Editing a nanobody against phosphoribosyl-AMP cyclohydrolase

The target is phosphoribosyl-AMP cyclohydrolase from Caulobacter sp.

Target sequence: MTVSSIFPPAADKTALERGAAIMPRFDANGLVAAIAQHADTGEILMFAWMNDEALKLTLDTGIAHYFSRSRNSLWKKGETSGQLQIVTELRIDCDQDAVLIKVRPQGDGGACHVGFRSCFYRVWENGALVEREA

Starting nanobody, numbered sequentially along the chain: DVQLVESGGGLVQAGGSLGLSCAASGTTIEYNFMGWYRQAPGKQREMVATSRYGRSPIYADSAKGRFTISRDNAKNTVYLQMNSLKPEDTAVYYCNYRVGLGDHDEIGYWGQGTQVTVSS

The two are predicted to dock like this:
Amino acid sequence: MTVSSIFPPAADKTALERGAAIMPRFDANGLVAAIAQHADTGEILMFAWMNDEALKLTLDTGIAHYFSRSRNSLWKKGETSGQLQIVTELRIDCDQDAVLIKVRPQGDGGACHVGFRSCFYRVWENGALVEREA
Amino acid sequence: DVQLVESGGGLVQAGGSLGLSCAASGTTIEYNFMGWYRQAPGKQREMVATSRYGRSPIYADSAKGRFTISRDNAKNTVYLQMNSLKPEDTAVYYCNYRVGLGDHDEIGYWGQGTQVTVSS
Repeated sequence: MTVSSIFPPAADKTALERGAAIMPRFDANGLVAAIAQHADTGEILMFAWMNDEALKLTLDTGIAHYFSRSRNSLWKKGETSGQLQIVTELRIDCDQDAVLIKVRPQGDGGACHVGFRSCFYRVWENGALVEREA
Repeated sequence: DVQLVESGGGLVQAGGSLGLSCAASGTTIEYNFMGWYRQAPGKQREMVATSRYGRSPIYADSAKGRFTISRDNAKNTVYLQMNSLKPEDTAVYYCNYRVGLGDHDEIGYWGQGTQVTVSS
């Protein structure tokens, strides 16, 4: 667990699971999992990571920010592509190591750089991955 | 290094047709997302048509049945054929290219745009 200068650690299990404070349990790399869900359709759009700065910016701005492990840096989703993710609701799981953000994607409405609405565009079926988009 | 150059814009009467081109350099477009977007004065940029490798194009409702996106991979160029043009199609049209950087990170490239003006 990595200590954040932005978010307090939980004092105990009850505070973590039932308390009112956001106390994310960042992993050894300073990250929590983030799931983006379409606010209107309920479709799961993508899975990504947030460090403490990305989570803070997401909360403060209402625009999804993630941590890019490939670039080892913060990134604002859609900043260059125009596909910003406007956050309508943020949820955190029971032990605060994952967030679910409900978003309205801007631009062409997709979350995936290859052009699909969801990054989960392949289905495991009969021993192979098959592309299937709604 | 990546550059996108739109061409083919101009003035056309309502009901007319216009073909736009977007030539890419510094990259190969074949396996990547390409799109056409437009922005009218005082409005937000909006999607018009998108092209994905191995998939049917997606069109905005305002463009369906009138516009056709296509590619020529040998010329590294994407096209937008616009038919039955209306005054409300007046806008600057932009080409968009996207590439993934891993971990769902991405970068989008934009051309400088080409003006389309449809007179009544």

Every structure and binding outcome here is computed, and none is measured.

1. With G100Q and D103H introduced, the binder's predicted affinity falls, and the starting nanobody remains the working design. In CDR3, G100 only grazes target H113, but D103 forms a salt bridge with target R69 and hydrogen-bonds to its backbone. The mutant cannot be placed reliably, though losing that negative charge is a plausible cost.

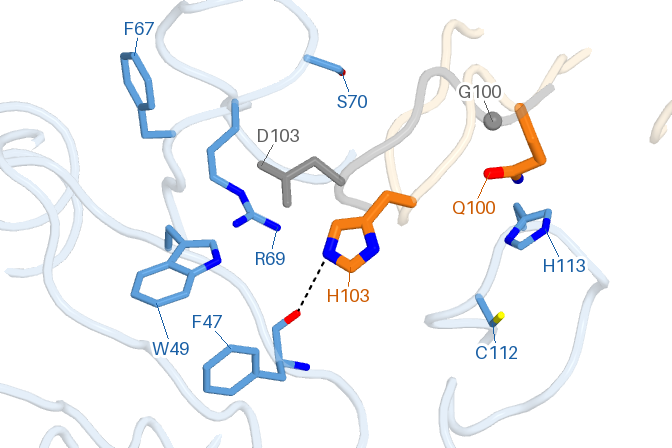
D103H and G100Q with target R69, S70 and H113, showing old side chains in gray, new ones in orange and target residues in blue. Throughout, dashed lines are the polar contacts of just the one model drawn; the discussion ignores those that don't recur across predictions.

2. G102N and G108A make for about the same predicted binding, and neither is kept. Binder G102 lightly touches target S68 and S70, while G108 hydrogen-bonds to target T80 through its backbone. Alanine could preserve such a bond, but the mutant's geometry is too uncertain to tell.

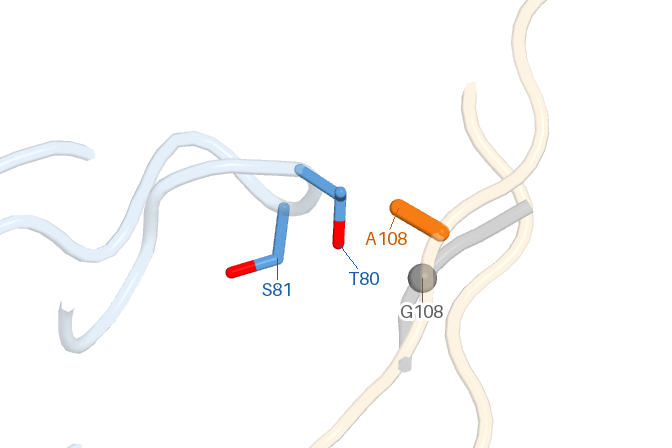
G108A with target T80 and S81.

3. Consider T50I and L101P. Relative to the working design, modelled affinity is lowered. T50, in CDR2, brushes target D108, and the backbone of binder L101 hydrogen-bonds to target S70. Proline restricts the backbone and might disturb this bond, but the new contacts are unresolved and either edit could be responsible.

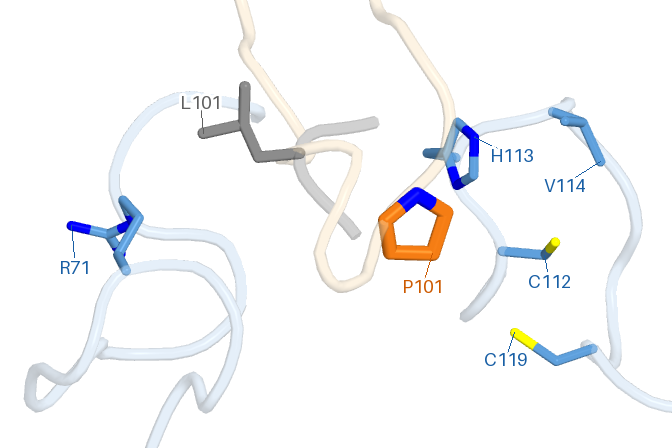
L101P, laid onto the earlier design's pose, with target R71, H113 and V114.

4. The form carrying R52F, V99F and D103L is predicted to perform worse than the working design. Binder V99 has little contact to lose, whereas R52 and D103 form salt bridges with target E133 and R69, respectively. No dependable arrangement emerges for the mutant, but hydrophobic replacements can sustain neither charge pair.

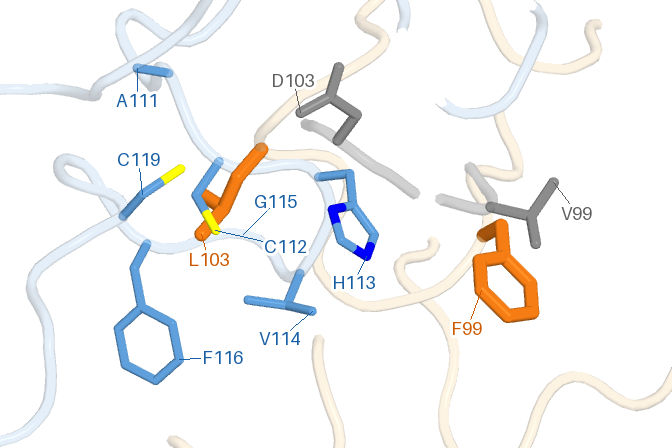
D103L and V99F, overlaid on the earlier design's pose, with target C112, H113 and V114.

5. For R98W with D103E, the prediction is impaired binding. R98, in CDR3, rests against target S81 and Q83, hydrogen-bonds to Q83 and pairs with the charge of D108. Tryptophan gives up the positive charge, while glutamate keeps the acid at binder position 103 but lengthens it. Where either settles is unclear.

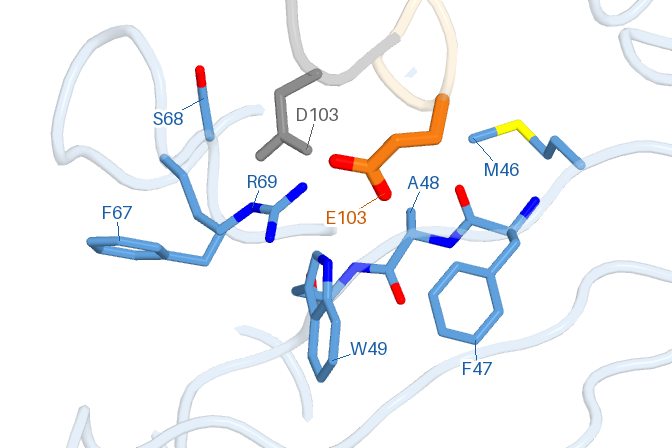
D103E, superimposed on the earlier design's pose, with target F47, S68 and R69.

6. With G100S, D103W and E106G introduced, computed affinity drops. Binder E106 forms a salt bridge with target K77, hydrogen-bonds to S81 and lies against H113. The mutant's placement is uncertain, but removing two CDR3 acids that face basic target residues probably contributes.

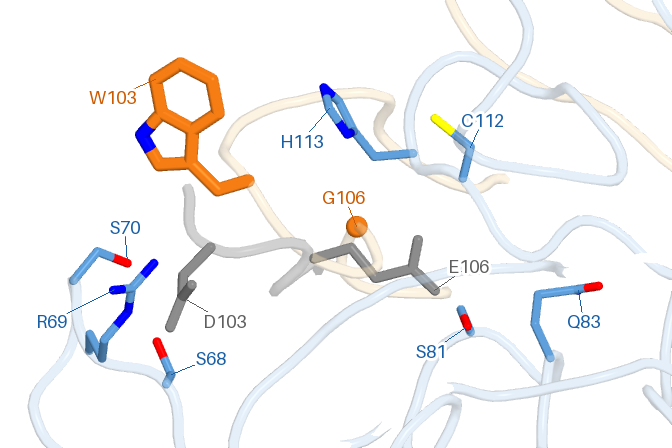
E106G and D103W with target R69, S81 and H113.

7. F33R and I107Y make for a better predicted binder, and both enter the working design. In CDR1, F33 lay against target V114 and G115; arginine instead forms a salt bridge with D108, hydrogen-bonds to the C112 backbone and contacts H113 and G115. Binder Y107 settles against target T80, which isoleucine only skimmed. Binder Y37 and T50 also gain hydrogen bonds to target Q83 and D108, respectively. Charge pairing and fuller packing may both help.

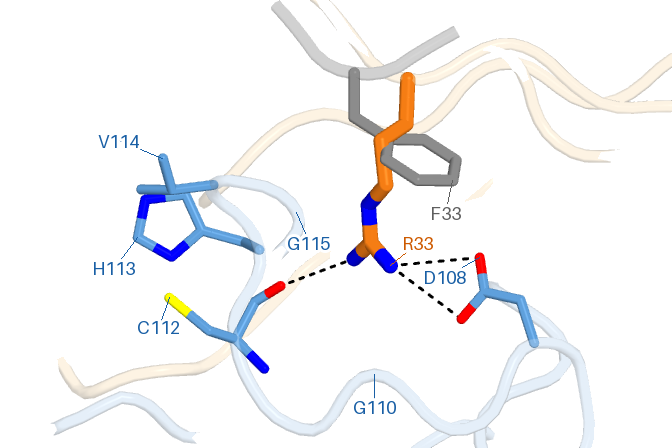
F33R with target D108, C112, H113 and G115.

8. Consider N32R and D105E. Predicted affinity is sharply lowered, and the pair is dropped. Binder N32 has no lasting target contact, while D105 forms a salt bridge with target R71 and both touches and hydrogen-bonds to W75. Without a trustworthy structure for the mutant, the contacts do not explain the loss or assign it to either edit.

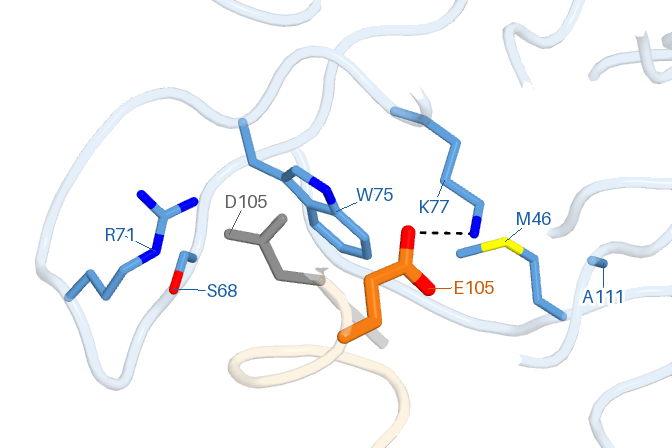
D105E with target S68, R71 and W75.

9. The form with R33A, G54R and D105E is predicted to perform far better, and it becomes the working design. Binder A33 gives up arginine's contacts, including the salt bridge to target D108, for a backbone-to-backbone hydrogen bond with H113. A small side chain may let the two main chains approach. Binder E105 retains target R71 and W75 as partners and hydrogen-bonds to S68, while position 54 makes no steady contact before or after. The credit cannot be divided, but E105 is evidently tolerable here, which casts suspicion on N32R in mutant 8.

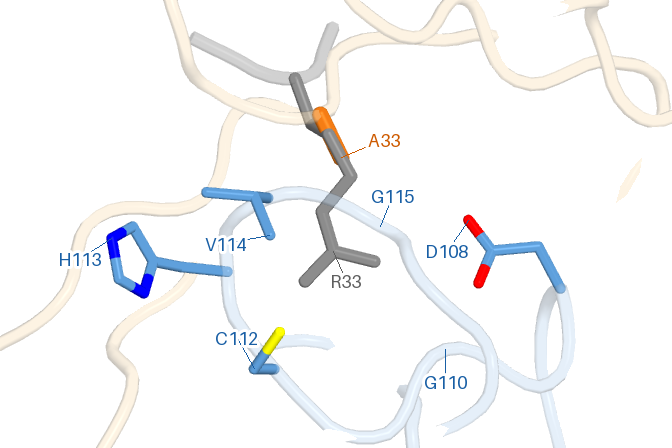
R33A with target D108, C112 and H113.

10. For T50N with V99H, the computed result is severely impaired binding. Binder N50 touches and hydrogen-bonds to target D108 as threonine did, and H99, like valine, scarcely reaches target H113. Elsewhere, binder I58 loses contact with target D108, and R98 its hydrogen bond to target Q83. The contacts at the edited sites do not explain so large a decline.

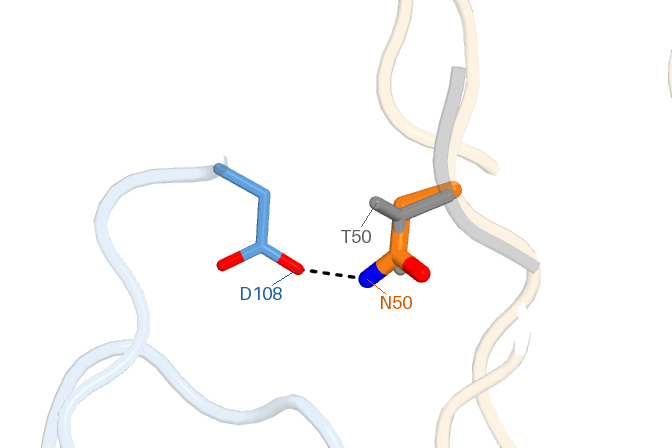
T50N with target D108.

11. With D103S and H104Y introduced, expected affinity falls. Binder Y104 trades histidine's hydrogen bond to the target F47 backbone for packing against M46, F47 and C119. Binder S103 loses aspartate's hold on target S68 and R69 and merely brushes W75. The added hydrophobic contact seems not to repay the lost polar interactions.

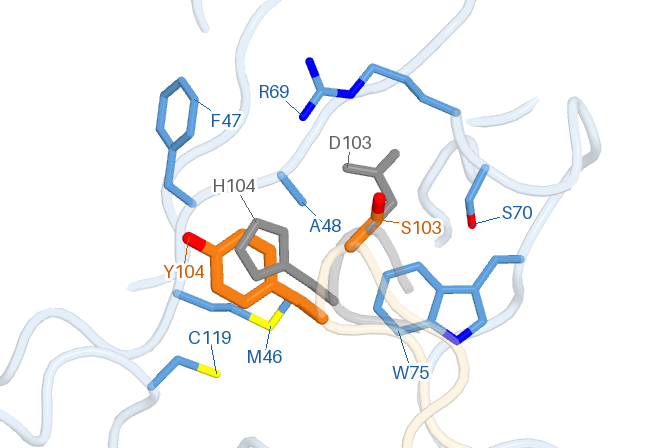
H104Y and D103S with target M46, F47, R69 and C119.

12. E105Q and Y107Q make for a better modelled binder, and both are carried forward. Binder Q105 stays against target W75 but loses the R71 salt bridge and S68 hydrogen bond; binder Q107 maintains the packing with target T80. Meanwhile binder D103 gains hydrogen bonds to target S68 and the S70 backbone, and binder R98 swaps its bond to target Q83 for one to the C112 backbone. The benefit may come from CDR3 settling differently, even though L101 loses its bond to target S70.

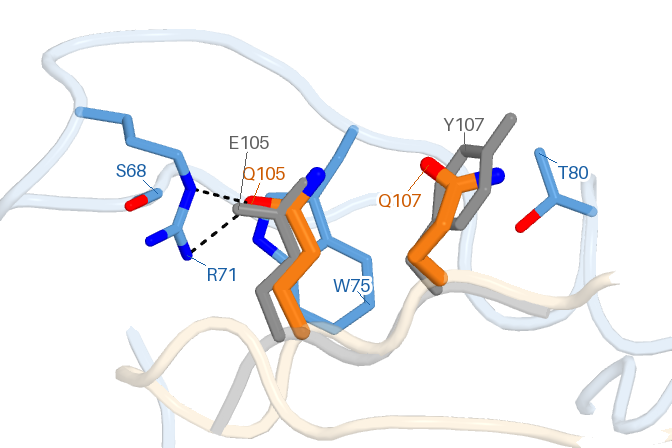
E105Q and Y107Q with target S68, R71, W75 and T80.

13. Consider I58F and G102T. Predicted affinity is lowered relative to the working design. Both binder positions had little or no contact; now F58 lies against target D108 and R117, and T102 hydrogen-bonds to target S70 and R71. However, binder H104 loses its backbone bond to target K77. Replacing glycine may distort the loop at a cost greater than the new contacts return.

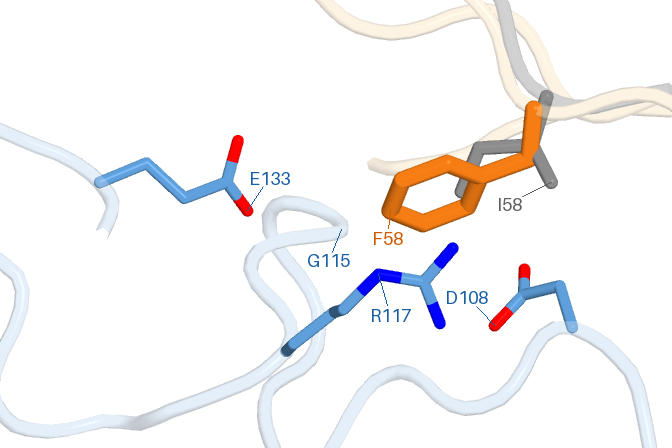
I58F with target D108, G115 and R117.

14. The form bearing A33Y, H104G and E106D is predicted to perform far worse than the working design. Binder Y33 bonds to target D108 but forfeits the backbone pairing with H113. Glycine at binder position 104 keeps the backbone bond to target K77, yet loses the F47 bond and the packing against M46, W75 and C119. Binder D106 still bonds to target S81 but no longer packs there. Binder N96 and R98 also lose their bonds to the target backbone, so the damage is probably shared.

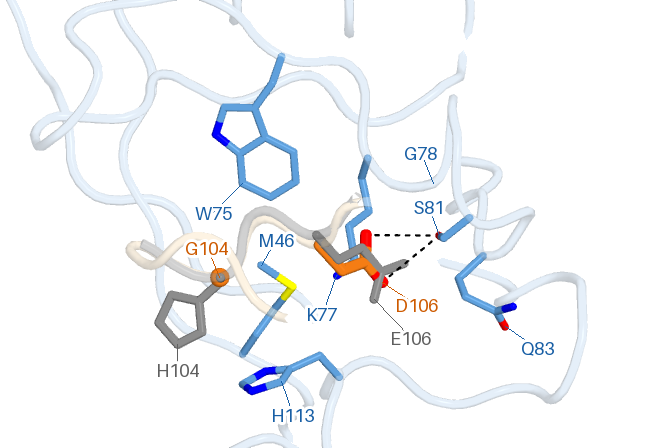
E106D and H104G with target M46, W75, K77 and S81.

15. For T50S, R52A and H104F, the prediction is weaker binding. Binder S50 preserves the contacts with target D108, but A52 loses the salt bridge to target E133 and the hydrogen bond to the G115 backbone. Binder F104 nestles against target M46, F47, A48 and C119 without histidine's bonds to F47 and K77. As in mutant 11, aromatic packing appears insufficient to offset polar losses.

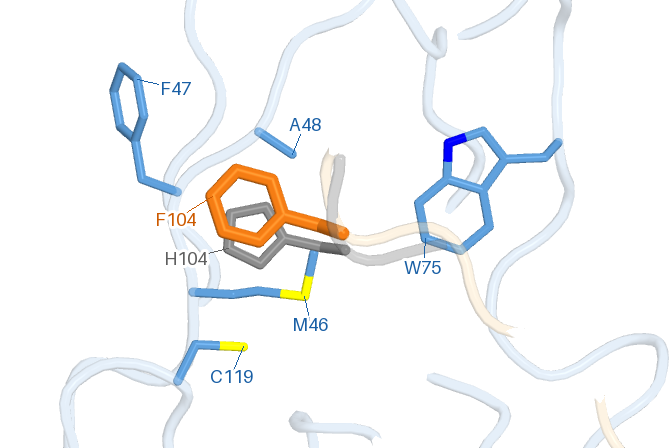
H104F with target M46, F47, A48 and C119.

16. With A33Q, G102R and Q107Y introduced, modelled affinity falls steeply. Binder Q33 hydrogen-bonds to the backbone of target H113 and V114, replacing alanine's main-chain pairing. Binder R102 gains contact with target S70, and Y107 remains against target T80. Yet binder N96 and R98 lose their bonds to the backbone of target S81 and C112, suggesting that the larger side chains unseat CDR3.

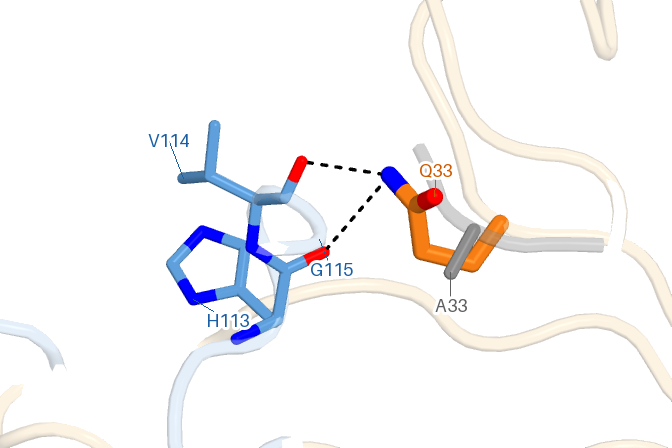
A33Q with target H113, V114 and G115.

17. Q105D, E106D and Q107A make for a far worse predicted binder. The new aspartates form salt bridges with target R71 and K77, but D106 stops packing against target S81, A107 hardly reaches target T80, and binder N96 loses its bond to the S81 backbone. Charge pairing apparently cannot compensate for the poorer fit of these shorter side chains.

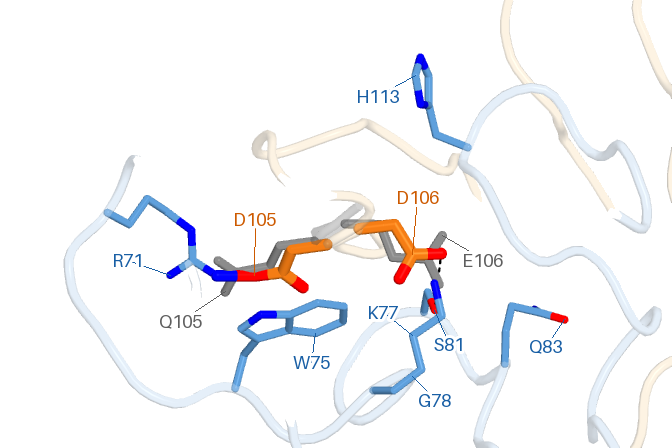
E106D and Q105D with target R71, W75, K77 and S81.

18. Consider D103N and Q107N. Computed affinity is greatly lowered. Binder D103 had a salt bridge to target R69 and hydrogen bonds across S68, R69 and S70; neutral asparagine keeps only a bond to S70. Binder N107 exchanges packing against target T80 for a hydrogen bond, and binder N96 and R98 again lose their bonds to the target backbone. The missing charge is a likely contributor, although the edit at 107 may matter too.

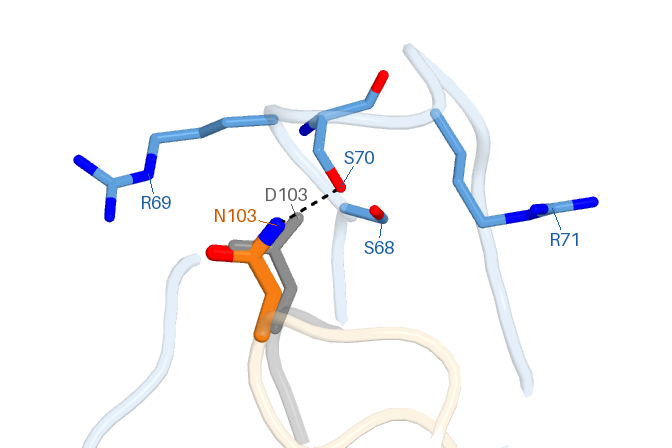
D103N with target S68, R69, S70 and R71.

The best design is mutant 12, which differs from the start by F33A, G54R, D105Q and I107Q. It is predicted to bind far better than the starting nanobody, and its interface is modelled with confidence.

Final sequence: DVQLVESGGGLVQAGGSLGLSCAASGTTIEYNAMGWYRQAPGKQREMVATSRYRRSPIYADSAKGRFTISRDNAKNTVYLQMNSLKPEDTAVYYCNYRVGLGDHQEQGYWGQGTQVTVSS

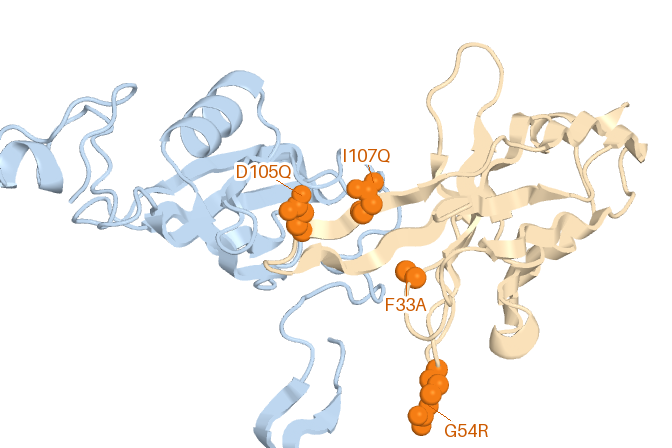
The whole final complex, with the target in pale blue, the binder in pale orange and side chains that differ from the start as orange spheres.

Because every mutant combines edits, preferences at single positions remain inferences. The predictions favor a polar CDR3 that hydrogen-bonds to the target's backbone: aspartate at 103 for target S68 to S70, histidine at 104 for target F47 and its hydrophobic neighbours, asparagine at 96 for target S81, and arginine at 98 for target C112 and the charge of D108. Binder Q105, E106 and Q107 supply side chains long enough to lie against target W75, S81 and T80, with no charge required at 105. Outside CDR3, the predictions favor a small alanine at 33 beside target H113, threonine at 50 against target D108, and arginine at 52 opposite target E133.

They disfavor replacing binder D103, exchanging H104 for glycine or a larger aromatic ring, and shortening E106 or Q107. Added salt bridges or packing are no assurance of better predicted binding, particularly when existing hydrogen bonds to the target's backbone are lost in the exchange.